Editing a nanobody against the bacterial protein CutA

How can a binder cover a surface that mixes small nonpolar side chains, aromatic rings and acids? This site on CutA, a bacterial divalent-cation tolerance protein, offers helices rich in alanine, strands bearing tyrosine, tryptophan and glutamate, and a loop with exposed backbone. A partner has to fit the nonpolar patches while satisfying the polar groups it takes away from water. All structures and outcomes here are computed, and none rests on a binding measurement.

CutA sequence: MTRVPEPAAPTATEDHVVVVLCTAPSREVAAALAEGAVRARLAACVNLVEGVRSFYMWDGALCDELEVQLVLKTTRAHAPALSAHLAHAHPYDVPEVLVLDTDPVSSSAAYQRFVRDGVG

Starting nanobody: QVQLVESGGGSVQAGGSLRLSCAASGYTDDIQLMAWFRQAPGKGDERVAVILLKADLTNYADSVKGRFTISQDNAKNTVYLQMNSLKPEDTALYYCASQAKSSSPRGKWNWGQGTQVTVSS

Structure prediction before any mutation:
């Protein structure tokens, strides 16, 4: 009981891949957010899905708007910083920023490594 | 109320450069998004460049990527559009727009009056 422990490797939960959902009002805004997140190494990959039609209630009225869906891939360790980055940069007062878990057993091991290597 | 004033337009030969300015005044504290648009004769409006001011994030229409650069001077409440390698098809009325951070998904756009850019062969 006399050895100094080596620094711990990141735990599986810290390296765990998560998906973050975020919507934007236009293709150009979505692309600006996506590029910013990847260049900052907060997300390894961002998909932009156009043609999204959003229905929601706001200030007592039904809204029906076209948006662009961002699907961002990062790790659990980086998700808080990514979420803060998106909220800071986003033109909406209350943007959609939701973090979803992934299944590490059934998901591609090679892709999970790509995500871990692309952030930090 | 926000007012936007564009300047820097004019005539230039193909291959030339121009720099447009858009100065914002009034209630500018809430501006989060600024953009340059253009309208050529017989065409609809085209969003040319956007800037997310807080994070200084930018994006461009494919037609101008690599030739145009949007930037900001936050101290002056001004955004710029540097236009290089101009082509006759860049001829248009260029105008800026701003959108404040909103408690709704749709903020109100404030529009400038525009500045003419003419590119001759």
């Amino acid at each position: 009981m006399t050895r100094v422990p080596e620094p711990a490797a990141p735990t599986a939960t810290e390296d765990h891949v998560v998906v973050v959902l975020c919507t934007a009002p236009s293709r150009e805004v979505a692309a600006a957010l996506a590029e910013g997140a990847v260049r900052a190494r907060l997300a390894a990959c961002v998909n932009l899905v156009e043609g999204v039609r959003s229905f929601y209630m706001w200030d007592g009225a039904l809204c029906d708007e076209l948006e662009v869906q961002l699907v961002l891939k990062t790790t659990r360790a980086h998700a808080p910083a990514l979420s803060a980055h998106l909220a800071h940069a986003h033109p909406y007062d209350v943007p959609e920023v939701l973090v979803l878990d992934t299944d590490p057993v059934s998901s591609s091991a090679a892709y999970q490594r790509f995500v871990r290597d692309g952030v930090g | 109320q926000v007012q936007l004033v564009e300047s820097g337009g004019g005539s230039v030969q193909a291959g030339g450069s121009l720099r447009l300015s858009c100065a914002a005044s009034g209630y500018t504290d809430d501006i989060q998004l600024m953009a340059w648009f253009r309208q050529a004769p017989g065409k609809g409006d085209e969003r040319v460049a956007v800037i997310l001011l807080k994070a200084d994030l930018t994006n461009y229409a494919d037609s101008v990527k690599g030739r145009f650069t949007i930037s900001q001077d936050n101290a002056k409440n001004t955004v710029y559009l540097q236009m290089n390698s101009l082509k006759p098809e860049d001829t248009a009325l260029y105008y800026c727009a701003s959108q404040a951070k909103s408690s709704s998904p749709r903020g109100k756009w404030n529009w400038g009056q525009g500045t003419q850019v003419t590119v001759s062969s």

Numbering is sequential along each chain and follows no antibody scheme. At the start, the nanobody's CDR2 loop lies against the target's helices, while CDR3 reaches the target's Tyr56, Trp58, Glu65 and the loop around Tyr92. Edits always refer to the nanobody. Each mutant is built from and compared with the reference, the best design up to that point.

1. The first mutant combines p.Lys101Met and p.Pro105Leu in CDR3. Lys101 rests against the target's Tyr92 and Asp93, and Pro105 against its Tyr56, Trp58 and Tyr92. Predicted binding is weaker, so the reference stays. Leu105 keeps those aromatic partners and adds the target's Val94, while Met101 retains only Asp93. Losing a positive charge near that acid, or the stiffness of proline, may outweigh the added contact.

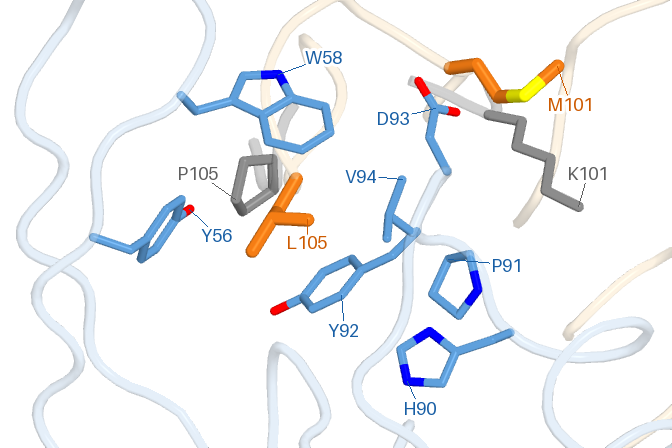
The edits p.Pro105Leu and p.Lys101Met near the target's Tyr56, Trp58, Tyr92 and Asp93, with old side chains gray, new ones orange and target residues blue. Each close-up shows one of several predicted models, with close polar atoms joined by dashes; some don't hold up in repeat predictions, and the text doesn't count them.

2. Next come p.Leu57Ile in CDR2 and p.Ser102Trp, p.Pro105Ser and p.Arg106Leu in CDR3. Leu57 covers the target's Ala32, Leu33 and Gly36, and Ser102 pairs backbone to backbone with its Asp93. Pro105 sits among the aromatic rings, and Arg106 forms a salt bridge with the target's Glu65. The mutant comes out far behind in the prediction, with no dependable placement on CutA. Bulk at 102 or the loss of proline could disturb CDR3, but neither is tested alone.

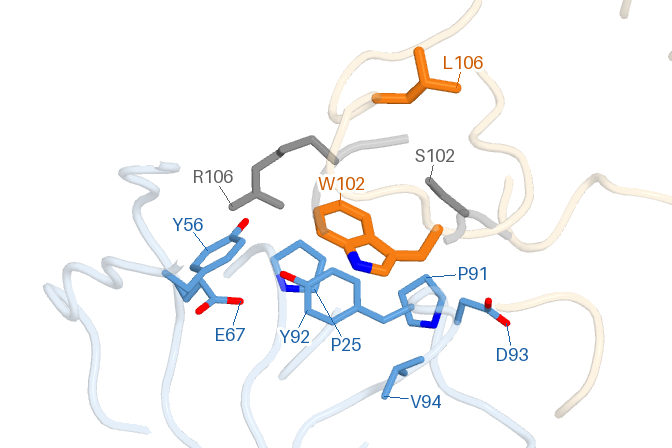
The edits p.Arg106Leu and p.Ser102Trp, overlaid on the reference pose, near the target's Tyr56, Glu67, Tyr92 and Asp93.

3. This mutant carries p.Leu33Ile in CDR1, along with p.Leu57Val, p.Ser102Arg and p.Ser104Gln. The nanobody's Leu33 touches the target's Val29 and Pro91, Leu57 lies on the helix at Ala32, Ser102 bonds to Asp93, and Ser104 meets Trp58. It is predicted to bind much more weakly, and its position is uncertain. Isoleucine and valine branch close to the backbone, so they may fit differently from leucine, while the longer side chains may crowd CDR3.

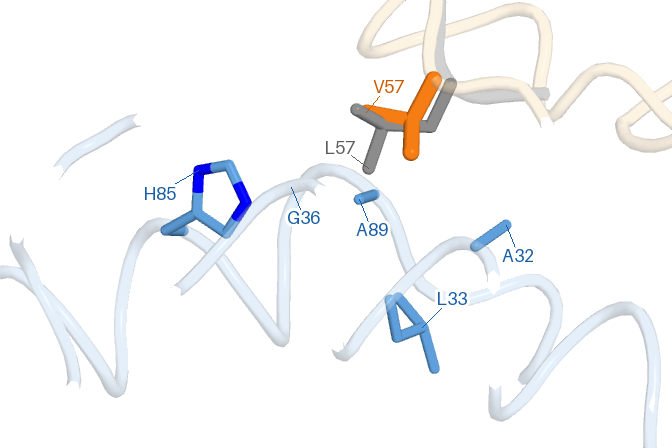
The edit p.Leu57Val beside the target's Ala32, Leu33 and Gly36.

4. The edits are p.Ala55Asp in CDR2 and p.Ala100Pro in CDR3. Ala55 touches the target's Ala89, and Ala100 has no lasting partner. The pair comes out ahead in the prediction and becomes the reference. Asp55 hydrogen-bonds to the target's His88 and the backbone of Ala89, while Pro100 just grazes its Pro91. The nanobody's Lys101 gains a bond to the target's His90 backbone, and Lys54 loses its backbone bond to His88. Aspartate plausibly suits this polar helix end, and proline may stiffen CDR3, but their contributions cannot be separated.

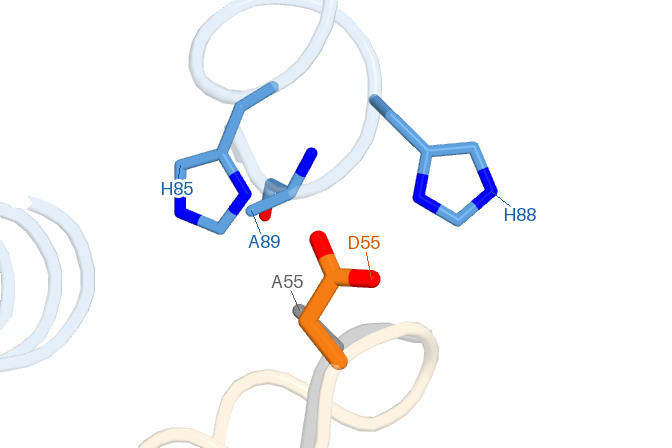
The edit p.Ala55Asp beside the target's His85, His88 and Ala89.

5. Here p.Gln32Trp in CDR1 joins p.Asp55Glu. Gln32 hydrogen-bonds to the backbone of the target's His88 and Ala89, and Asp55 engages the same residues. Weaker predicted binding leaves the reference unchanged. Trp32 keeps the His88 bond and touches the target's Pro91, while Glu55 still bonds to His88 and reaches its His85. Neither bonds to the Ala89 backbone, which suggests that extra bulk is a poor trade for well-placed polar groups here.

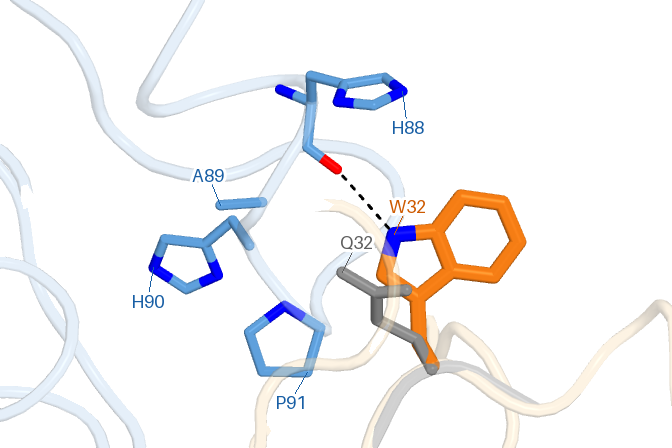
The edit p.Gln32Trp beside the target's His88, Ala89, His90 and Pro91.

6. The mutant combines p.Leu53Val, p.Ser103Ala, p.Ser104Thr and p.Arg106Asp. Leu53 makes no regular contact, Ser103 brushes the target's Trp58 and Asp93, Ser104 lies against Trp58, and Arg106 pairs with Glu65. Predicted binding is stronger, and all these edits are carried forward. Ala103 now rests on the target's Trp58 and bonds through its backbone to Asp93, Thr104 keeps the Trp58 contact, and Val53 remains free of the target. Small side chains with methyl groups may suit the flat tryptophan ring. Asp106 puts a like charge beside the target's Glu65, so the contacts offer no reason to credit that edit.

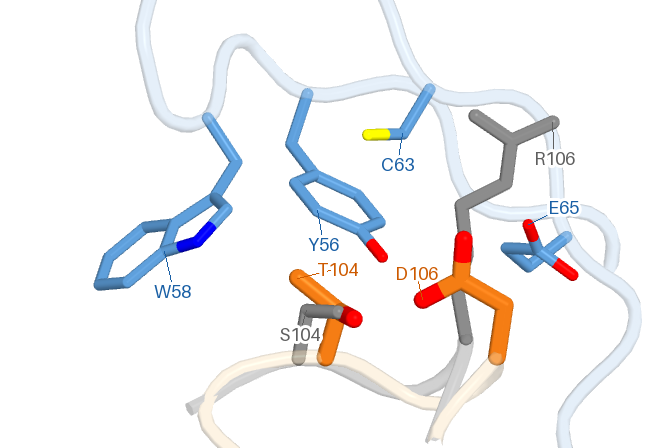
The edits p.Arg106Asp and p.Ser104Thr near the target's Tyr56, Trp58 and Glu65.

7. Now p.Asp55Ser accompanies p.Ala103Leu, p.Thr104Asp and p.Pro105Val. Asp55 bonds to the target's His88, Ala103 and Thr104 touch its Trp58, and Pro105 nestles among its Tyr56, Glu65, Glu67 and Tyr92. In the prediction this mutant falls far behind, without a settled binding position. Serine may not replace the carboxylate at 55, and Asp104 would bring charge to an aromatic surface with acids nearby.

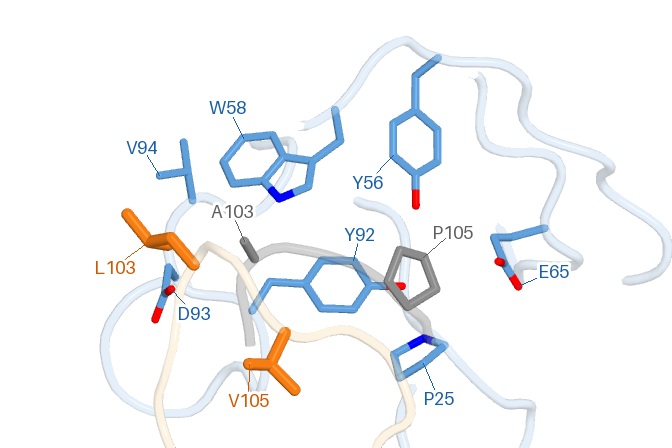
The edits p.Pro105Val and p.Ala103Leu, overlaid on the reference pose, near the target's Tyr56, Trp58, Glu65 and Tyr92.

8. Both p.Lys54Ser and p.Asp55Ala lie in CDR2. Lys54 skims the target's His88, while Asp55 bonds to it and touches Ala89. Predicted binding is much weaker, and no reliable complex emerges. An alanine side chain cannot hydrogen-bond, which may be part of the cost. Yet the starting design finds its site with Ala55, so the loss of Lys54 or the intervening edits probably matter too.

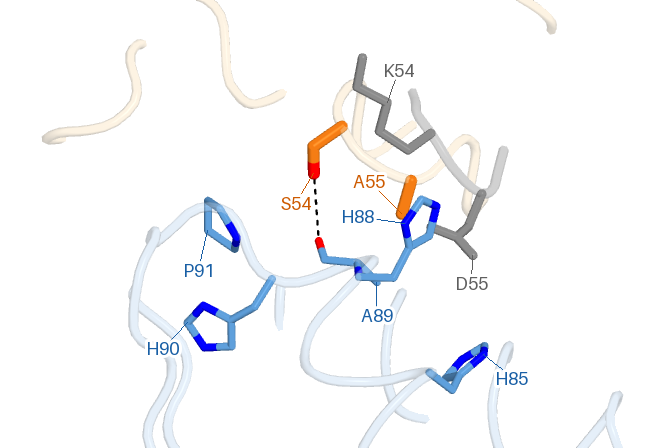
The edits p.Asp55Ala and p.Lys54Ser beside the target's His85, His88 and Ala89.

9. This mutant pairs p.Leu52Phe with p.Pro105Arg. Leu52, in CDR2, contacts the target's Val29, Leu33 and Ala89, and Pro105 sits between its tyrosines and glutamates. The combination is predicted to bind far more weakly, with its placement in doubt. Arginine might seem a match for those acids, but it lacks proline's compact ring, and phenylalanine may be too large for the space between the helices.

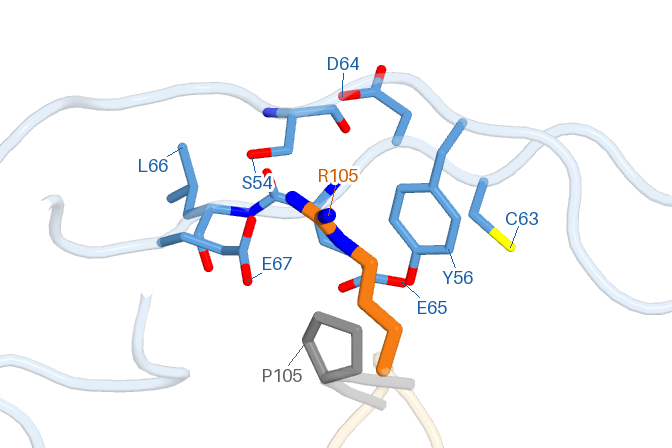
The edit p.Pro105Arg, overlaid on the reference pose, near the target's Tyr56, Glu65 and Glu67.

10. The edits p.Asp55Thr and p.Pro105Asn replace the partner of the target's His88 and the ring lying against its Tyr56 and Tyr92. The mutant comes out well behind in the prediction, which cannot place it with any certainty. Both new side chains can hydrogen-bond, but threonine lacks aspartate's charge and asparagine lacks proline's hold on the backbone. Either difference could be responsible.

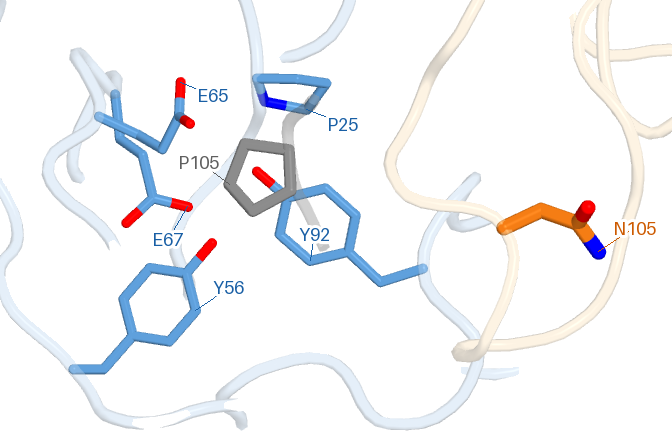
The edit p.Pro105Asn, overlaid on the reference pose, near the target's Tyr56, Glu65, Glu67 and Tyr92.

11. Next are p.Thr58Tyr in CDR2 and p.Ser102Thr. Thr58 only brushes the target's Ala32 and Glu35, while the Ser102 backbone bonds to the backbone of its Pro91 and Asp93. This mutant is predicted to bind more tightly and takes over as the reference. The new residues keep the same contacts, and the changes appear in their neighbors. The nanobody's Asp55 regains its bond to the target's Ala89 backbone, Lys101 touches Pro91, and Asn59 bonds to Glu35 while leaving Glu28. A subtle reseating of the loops is a possible explanation.

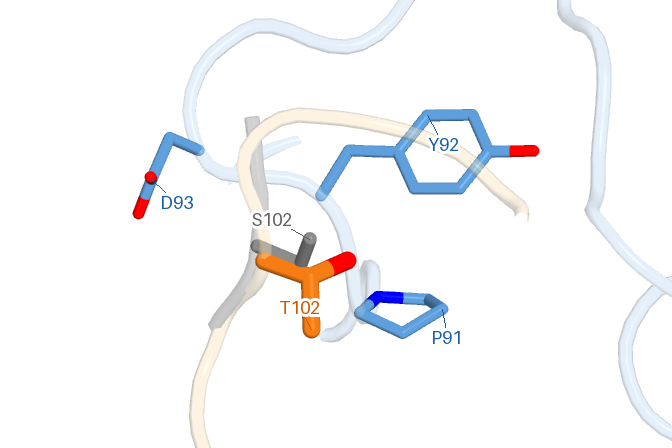
The edit p.Ser102Thr beside the target's Pro91, Tyr92 and Asp93.

12. The mutant carries p.Asp55Arg and p.Tyr58Met. Asp55 bonds to the target's His88 and Ala89, and Tyr58 lightly touches its Ala32 and Glu35. Predicted binding is far weaker, and the arrangement of the complex is unresolved. Arginine swaps a short hydrogen-bond acceptor for a long, positive donor, making it the likelier culprit, though Met58 may contribute.

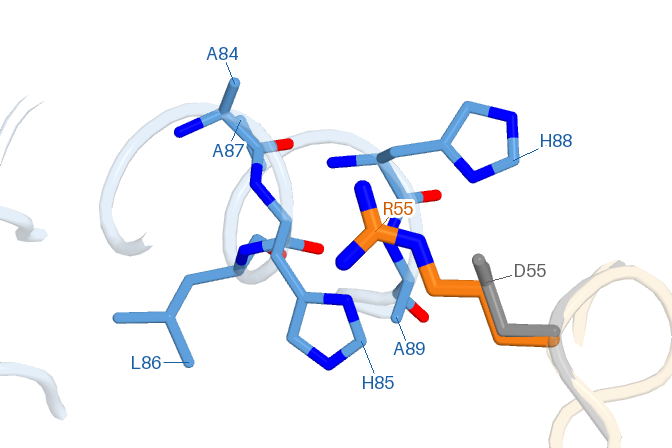
The edit p.Asp55Arg, overlaid on the reference pose, near the target's His85, His88 and Ala89.

13. Here p.Leu57Lys comes with p.Thr102Lys, p.Ala103Asn and p.Thr104Val. Leu57 rests on the target's Ala32, Thr102 pairs with its Pro91 and Asp93, Ala103 touches Trp58, and Thr104 touches Tyr56 and Trp58. The prediction puts this mutant far behind and yields no trustworthy pose. Lys57 and Asn103 would bring polar groups to largely nonpolar contacts, and a long lysine at 102 may upset the backbone pairing.

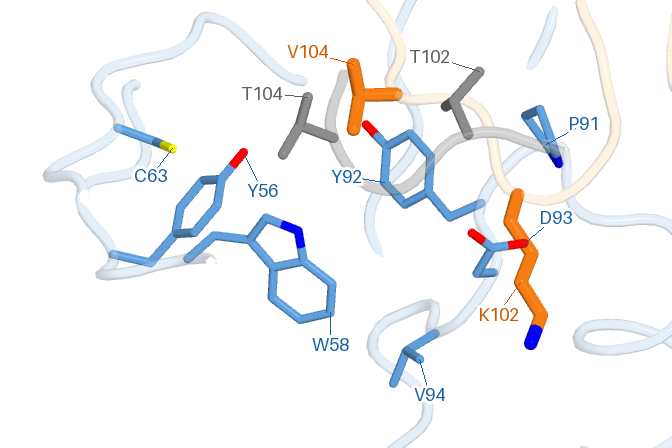
The edits p.Thr102Lys and p.Thr104Val, overlaid on the reference pose, near the target's Tyr56, Trp58, Pro91 and Asp93.

14. The CDR2 edits p.Val50Ser, p.Leu52Ala and p.Asn59Gln join p.Thr102Arg. Val50 contacts the target's Glu28 and Val29, Leu52 its Leu33 and Ala89, and Asn59 its Ala31, Ala32 and Glu35, while Thr102 holds the loop backbone. Much weaker binding is predicted, with no clear placement. Trimming positions 50 and 52 probably removes nonpolar cover from the helices, although the other edits cannot be cleared.

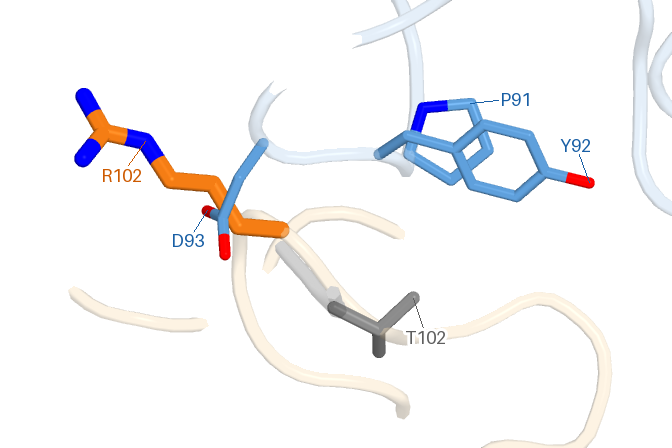
The edit p.Thr102Arg, overlaid on the reference pose, beside the target's Pro91, Tyr92 and Asp93.

15. This mutant combines p.Tyr58Thr and p.Thr102Val. Tyr58 grazes the target's Ala32 and Glu35, and Thr102 bonds to the backbone of its Pro91 and Asp93. It comes out far behind in the prediction and lacks a convincing pose. The reference from mutant 6 has a defined pose and differs only in having serine at 102, so suspicion falls on valine. Valine resembles threonine in shape but has no hydroxyl, a group that may help the loop hold its conformation.

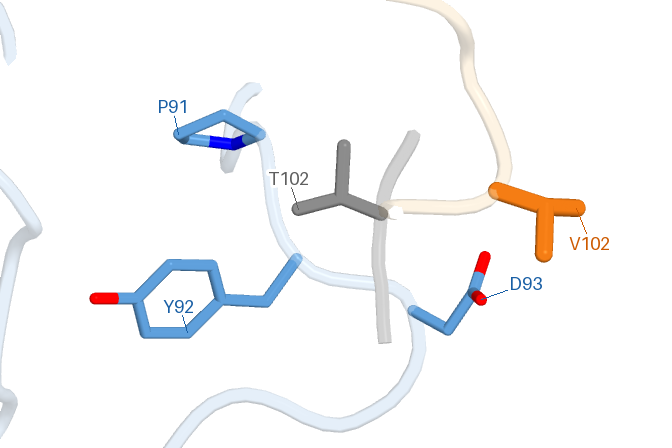
The edit p.Thr102Val, overlaid on the reference pose, beside the target's Pro91, Tyr92 and Asp93.

16. The edits p.Thr102Ala and p.Ala103Phe change the residue paired with the target's loop and the one resting on its Trp58. Predicted binding is weaker. Ala102 loses the backbone bonds and merely brushes the target's Asp93, Phe103 leaves Trp58 to skim Tyr92 and Asp93, and the nanobody's Lys101 loses contact with Pro91. The large ring, the missing hydroxyl or both may shift CDR3 out of place.

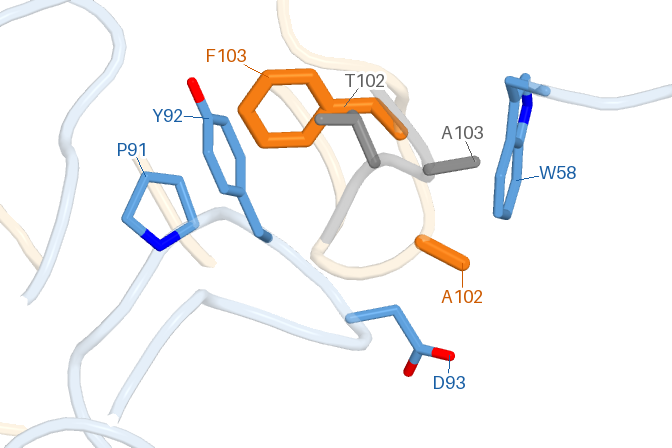
The edits p.Thr102Ala and p.Ala103Phe near the target's Trp58, Pro91, Tyr92 and Asp93.

17. The mutant pairs p.Tyr58Trp with p.Asn59Ile. Tyr58 lightly touches the target's Ala32 and Glu35, while Asn59 lies against its Ala31 and Ala32 and bonds to Glu35. It is predicted to bind much more weakly, and where it sits is unclear. An isoleucine side chain cannot make that hydrogen bond, and the larger ring at 58 could also disturb CDR2.

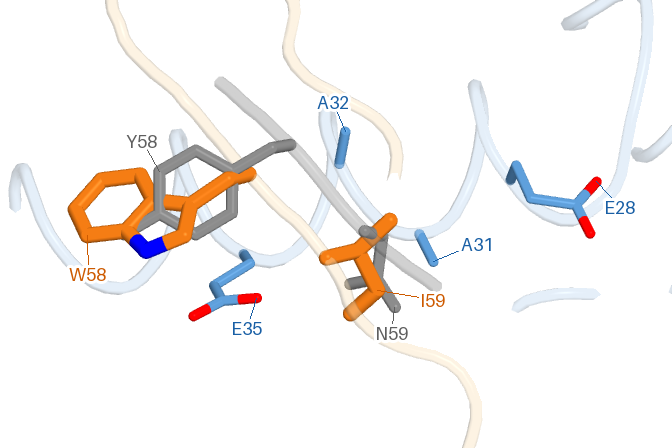
The edits p.Asn59Ile and p.Tyr58Trp near the target's Glu28, Ala31, Ala32 and Glu35.

Mutant 11 is the best design overall. It comes out far ahead of the start in the prediction, and its interface is modelled with confidence. It carries p.Leu53Val, p.Ala55Asp, p.Thr58Tyr, p.Ala100Pro, p.Ser102Thr, p.Ser103Ala, p.Ser104Thr and p.Arg106Asp.

Final nanobody: QVQLVESGGGSVQAGGSLRLSCAASGYTDDIQLMAWFRQAPGKGDERVAVILVKDDLYNYADSVKGRFTISQDNAKNTVYLQMNSLKPEDTALYYCASQPKTATPDGKWNWGQGTQVTVSS

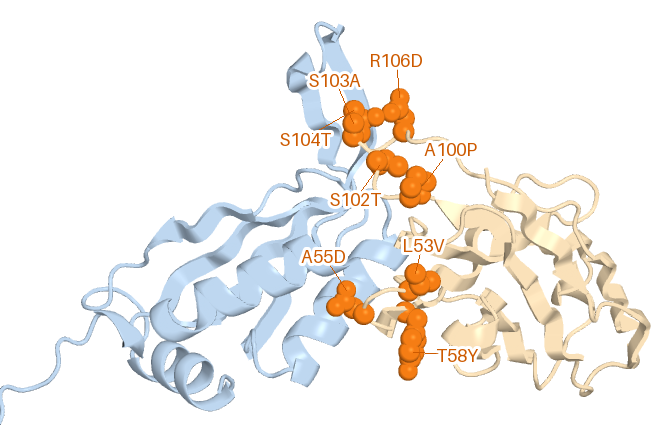
The final complex, with the target pale blue, the nanobody pale orange and the side chains that differ from the start as orange spheres.

What does this target want from a binder? Because the edits come in groups, the advice for any single position is an inference. Along the target's helices, the predictions favor medium-sized nonpolar side chains at nanobody positions 33, 50, 52 and 57, bordered by polar partners. These include Asn59 for the target's Glu35, and the framework's Arg47 and Asp62, which form salt bridges with its Glu28 and Arg27. Around the target's His88 and Ala89, they favor the hydrogen bonding of the nanobody's Gln32 and Asp55.

In CDR3, the predictions favor Lys101 along the target's loop and a small hydroxyl-bearing residue at 102, whose backbone pairs with that loop. Compact side chains at 103 and 104 and proline at 105 suit the target's aromatic rings. A salt bridge from position 106 appears dispensable. The changes to avoid, judging by the mutants that fall behind in the predictions, are long or bulky side chains at 102 and 103, valine at 102, thinning the nonpolar face of CDR2, and replacing Asp55 or Pro105.